The target is a cupin domain-containing protein from Cellulomonas: MVDDTFGAMACWLDPGTRTSPDEHNQRELVIVQDGAGTIESDGVVELLAAGDVLLIERGHPHVLEASATGLTWLSVYWPRVEVPA

The starting binder is a nanobody, numbered sequentially along its chain: QVKLEESGGGSVQTGGSLRLTCAASGRTSSIYAMGWFRQAPGKEREFVSGISWDGHLSGYADSVKGRFTISRDNAKNTVDLQMNSLKPEDTAIYYCAAAEKPGLLWDEERYDYWGQGTQVTVSS

All structures and binding outcomes here are computed rather than measured.

## Design 1

Does binding rise after swapping the binder's proline 102 to phenylalanine, leucine 104 to glutamine, leucine 105 to arginine and tryptophan 106 to lysine? No, predicted binding falls sharply.

In the starting CDR3 loop, Leu104 rests against target Asp22 and His24, Leu105 against Met9, and Trp106 against Met9, Glu28, Ser75 and Tyr77. The variant cannot be placed reliably, but trading these hydrophobic side chains for polar ones plausibly spoils that packing. The starting binder remains the template, the design on which the next swaps are made.

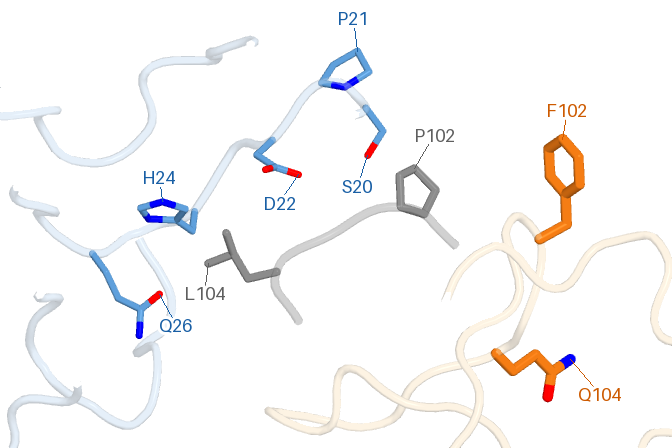
Proline 102 to phenylalanine and leucine 104 to glutamine are overlaid on the earlier pose, with old side chains gray, new ones orange, and target Ser20, Pro21, Asp22 and His24 blue. Dashes in these pictures mark polar contacts in a single prediction; only those that persist from model to model count as bonds in the text.

## Design 2

How does glycine 103 to asparagine rate as a change to the binder? Most likely very beneficial, according to the prediction.

This CDR3 position only grazes target Asp22 before and after, so the contacts do not explain the gain. This design becomes the template.

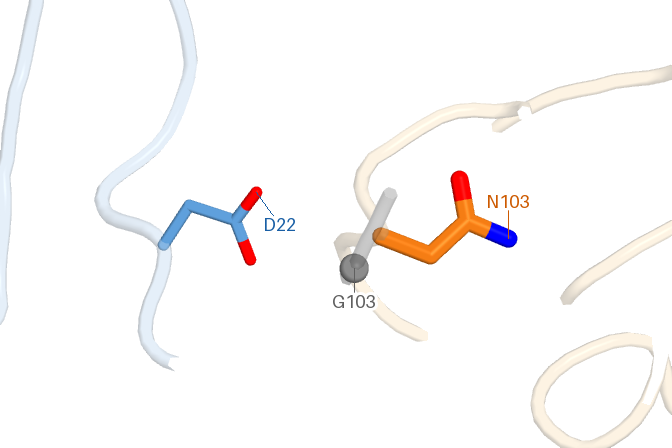
Glycine 103 to asparagine is shown beside target Asp22.

## Design 3

What impact does glycine 55 to aspartate have on binding strength? Computed strength is essentially unaffected.

Gly55, in CDR2, just brushes target Asp14. Aspartate lies against target Thr19 and hydrogen bonds to the backbone and side chain of Ser20. The cost of stripping water from its charge may offset these new bonds. The template keeps glycine.

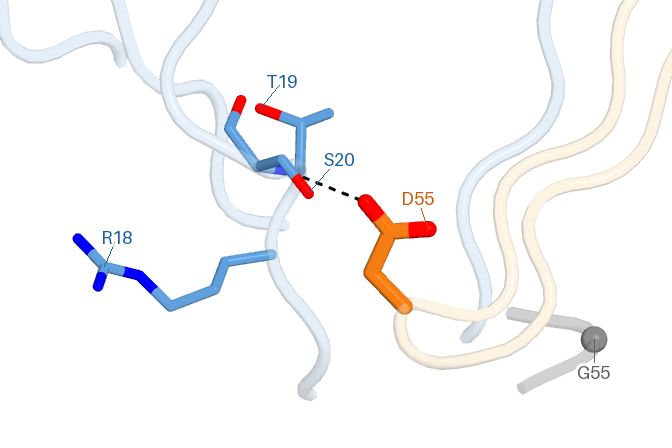
Glycine 55 to aspartate appears near target Arg18, Thr19 and Ser20, with the old binder overlaid on the new pose.

## Design 4

Does the variant with tyrosine 32 to leucine and glycine 59 to threonine lose affinity? Yes, a large loss is predicted.

Tyr32, in CDR1, lightly touches target Ser20, while Gly59, in CDR2, skims the target strand from Met9 to Cys11. Threonine may crowd that strand, though there is no dependable structure and neither swap is tested alone. Both are dropped.

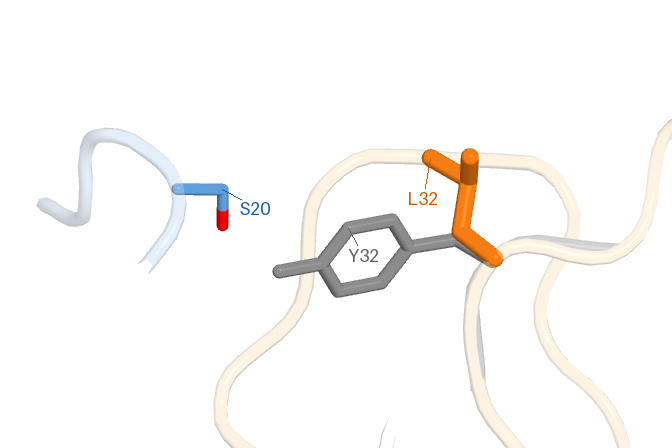
Tyrosine 32 to leucine is overlaid on the earlier pose beside target Ser20.

## Design 5

Does binding rise after glycine 55 to leucine? No, modelled binding falls steeply, and the template stays.

The slight contact with target Asp14 gives way to an uncertain binding arrangement. Since aspartate is tolerated here, glycine itself is not essential. Leucine may be a poor fit because it adds bulk without being able to hydrogen bond to target Ser20.

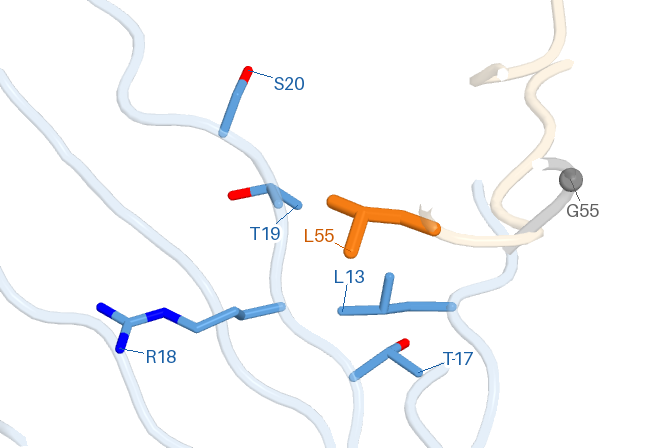
Glycine 55 to leucine is overlaid on the earlier pose near target Leu13 and Thr17 through Ser20.

## Design 6

How do serine 58 to threonine and leucine 104 to proline rate together? Beneficial, most likely, as predicted binding improves.

Binder position 58 keeps its backbone hydrogen bond with target Trp12. Pro104 retains leucine's packing against target His24 but not Asp22, and binder Trp106 gains contact with target Gln26. Proline may stiffen CDR3 in a useful shape, although the credit cannot be divided. Both swaps enter the template.

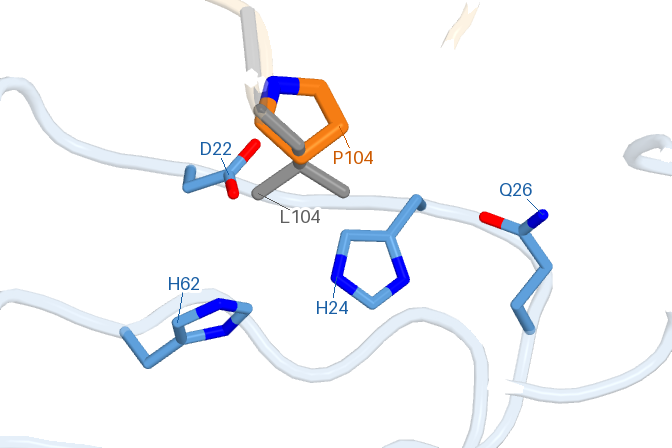
Leucine 104 to proline is shown with target Asp22, His24, Gln26 and His62.

## Design 7

What happens to binding strength with leucine 57 to glutamine, glycine 59 to serine, leucine 105 to phenylalanine and tryptophan 106 to tyrosine? It is predicted to decrease greatly.

In the template, Leu57 of CDR2 nestles against target Leu13, Thr19 and Trp73. Binder Trp106 spans target Met9, His24, Gln26, Glu28 and Tyr77, and hydrogen bonds to Gln26. A polar glutamine and a smaller ring could weaken both patches, but the new contacts are uncertain. The template is unchanged.

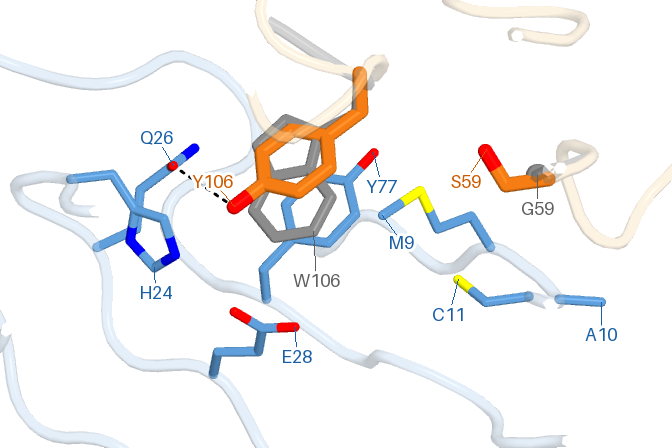
Tryptophan 106 to tyrosine and glycine 59 to serine appear with target residues including Met9, Cys11, Gln26 and Tyr77.

## Design 8

Is affinity lost with histidine 56 to lysine and leucine 105 to tryptophan? Yes, computed affinity drops heavily.

In CDR2, Lys56 preserves the backbone bond to target Asp14 and the packing against Asp14 and Thr17, but lacks histidine's additional hydrogen bond to Asp14. Trp105 meets target Met9 as leucine does. The missing bond, the larger ring or both may be responsible, and neither swap is kept.

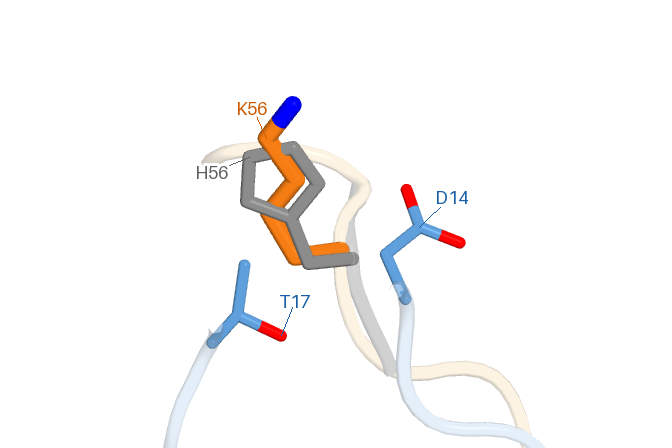
Histidine 56 to lysine is shown beside target Asp14 and Thr17.

## Design 9

Does binding rise after asparagine 103 to glutamine, proline 104 to arginine, leucine 105 to serine and tryptophan 106 to asparagine? No, it is expected to fall a long way.

The template's Pro104, Leu105 and Trp106 together cover a target surface that includes His24, Met9 and Tyr77. No trustworthy pose emerges, but polar replacements probably cover it poorly, echoing design 1. The template stands.

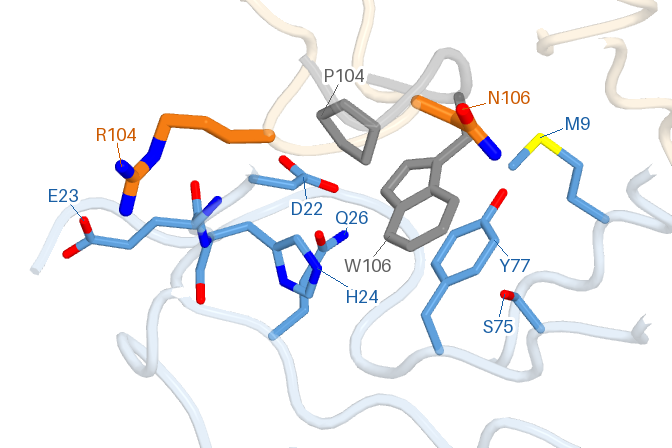
Proline 104 to arginine and tryptophan 106 to asparagine are overlaid on the earlier pose near target Met9, Asp22, His24 and Tyr77.

## Design 10

How should glycine 59 to threonine with leucine 105 to serine be rated? Most likely very harmful to predicted binding.

Both template residues lie by target Met9. Threonine adds bulk where glycine approaches the strand, while serine removes hydrophobic surface. Either could matter, and the complex is too uncertain to tell. Neither is carried forward.

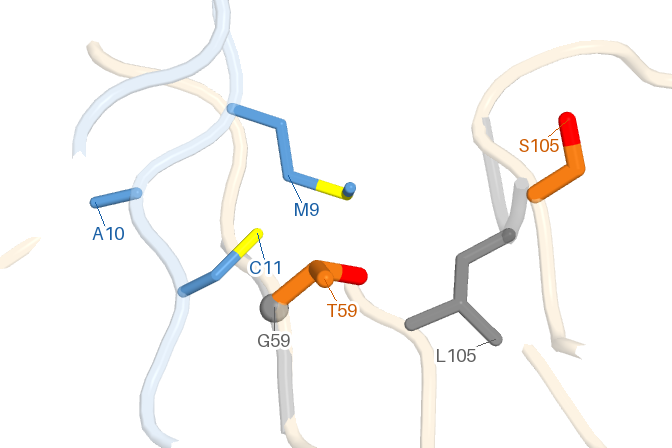
Glycine 59 to threonine and leucine 105 to serine are overlaid on the earlier pose beside target Met9, Ala10 and Cys11.

## Design 11

What is the impact of isoleucine 31 to leucine, tyrosine 32 to aspartate, methionine 34 to valine and lysine 101 to arginine? Modelled binding strength increases.

Asp32 hydrogen bonds to target Ser20, which tyrosine only grazes. Binder positions 31 and 34 in CDR1 and 101 in CDR3 make no lasting target contact before or after. The new bond is a plausible explanation, though indirect effects of the other swaps remain possible. All four join the template.

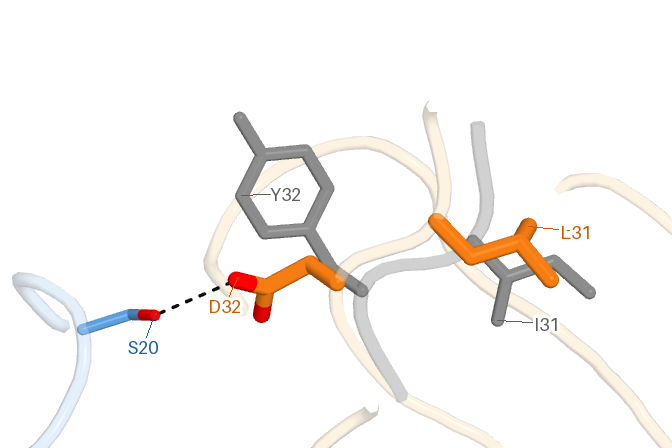
Tyrosine 32 to aspartate and isoleucine 31 to leucine are shown with target Ser20.

## Design 12

Does the variant with histidine 56 to glutamate and proline 102 to serine lose affinity? Yes, predicted affinity declines, and the template is retained.

Glu56 keeps the backbone bond and packing but loses the extra hydrogen bond to target Asp14, whose negative charge may also repel it. Binder position 102 trades packing against target Ser20 for contact with Pro21, including a hydrogen bond to its backbone. Elsewhere, the binder's framework residues Tyr60 and Lys65 lose their packing against target Trp12.

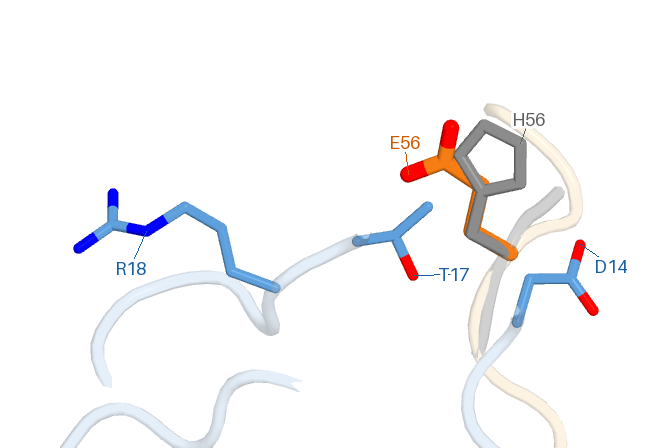
Histidine 56 to glutamate appears with target Asp14, Thr17 and Arg18.

## Design 13

Does binding rise after aspartate 32 to glutamate, glycine 55 to leucine, leucine 57 to glycine and proline 104 to lysine? No, computed binding is far weaker.

Leu55 is already unfavorable alone, and Gly57 removes the side chain that meets target Leu13, Thr19 and Trp73. The other swaps may disturb contacts with target Ser20, Asp22 and His24, but the variant's placement is unresolved. All four are discarded.

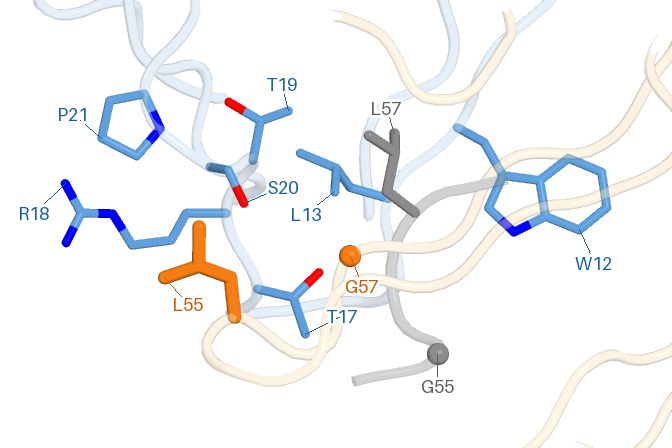
Leucine 57 to glycine and glycine 55 to leucine are shown near target Trp12, Leu13 and Thr17 through Pro21.

## Design 14

How do glycine 55 to aspartate, histidine 56 to tyrosine, leucine 57 to methionine and glycine 59 to serine rate as a set? Severely harmful, the prediction suggests.

This stretch of CDR2 normally follows the target from Met9 to Asp14, and the variant has no reliable fit. Asp55 is neutral alone in an earlier template, so suspicion falls on the other swaps or their combination. The template stays.

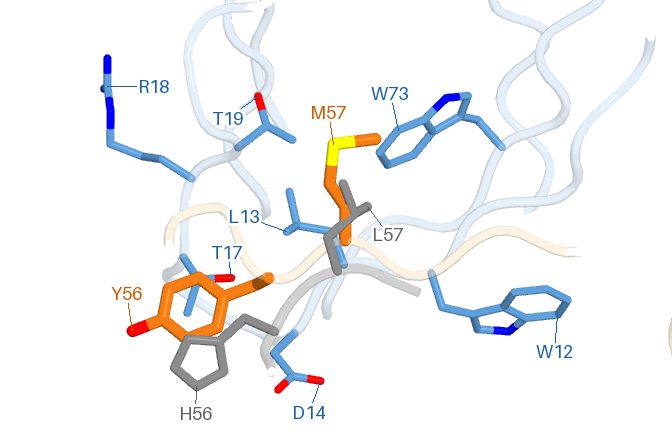
Histidine 56 to tyrosine and leucine 57 to methionine are overlaid on the earlier pose near target Leu13, Asp14, Thr17 and Trp73.

## Design 15

How do aspartate 32 to asparagine and tryptophan 106 to leucine affect binding strength? It is predicted to decrease.

Asn32 loses the hydrogen bond to target Ser20. Leu106 reaches only target Ala8 and Tyr77, giving up tryptophan's broad coverage and its bond to Gln26. Binder Tyr60 and Lys65 also stop packing against target Trp12, as does Pro104 against target Asp22. Hydrophobicity alone may be insufficient at 106, though either swap could contribute. Neither is adopted.

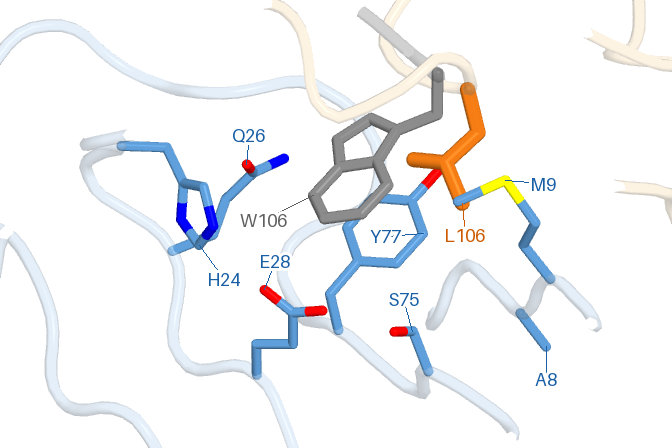
Tryptophan 106 to leucine appears among target residues including Ala8, Met9, Gln26 and Tyr77.

## Design 16

Does the threonine 58 to lysine variant lose affinity? No, expected affinity is roughly preserved.

Both residues hydrogen bond to target Trp12 backbone to backbone, which probably explains why the side chain matters little. The template keeps threonine.

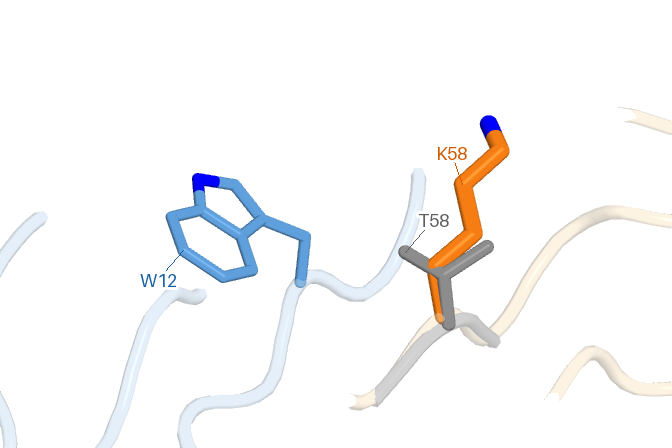
Threonine 58 to lysine is shown beside target Trp12.

## What the predictions favor

Design 11 is the best overall, with predicted binding far above the start. It adds Leu31, Asp32, Val34 and Arg101 to the earlier Asn103, Thr58 and Pro104.

Its sequence is: QVKLEESGGGSVQTGGSLRLTCAASGRTSSLDAVGWFRQAPGKEREFVSGISWDGHLTGYADSVKGRFTISRDNAKNTVDLQMNSLKPEDTAIYYCAAAERPNPLWDEERYDYWGQGTQVTVSS

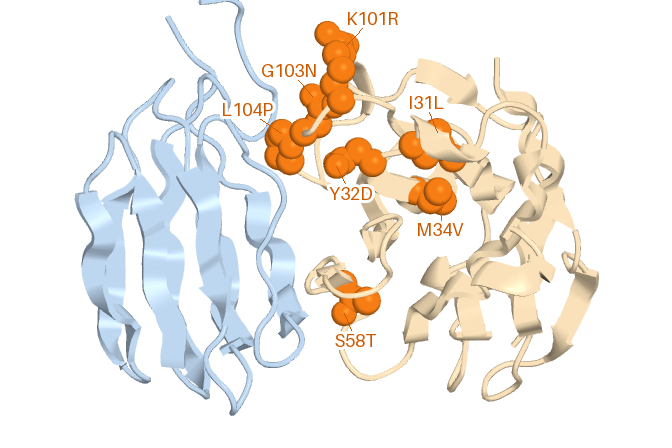
The whole final complex shows the target in pale blue and the binder in pale orange, with side chains that differ from the start as orange spheres.

The predictions favor a binder that pairs with the target's strand and adjoining loop, through backbone bonds from positions 56, 58 and 60 to target Asp14, Trp12 and Ala10. Along this stretch they favor histidine at 56 for its extra bond, hydrophobic leucine at 57 and tiny glycine at 59, while 58 is more permissive.

In CDR3, they favor asparagine at 103, followed by nonpolar proline and leucine, then a broad tryptophan ring at 106 against target Met9, Gln26 and Tyr77. Around these, binder Asp32 bonds to target Ser20, Phe47 rests on target Met9, and Glu44 and Arg110 form salt bridges with target Arg80 and Glu82.

The clearest swap to avoid is leucine at 55. Designs that enlarge Gly59 or replace His56, Leu57, Leu105 or Trp106 are also predicted to bind less well, although that evidence comes entirely from combined swaps.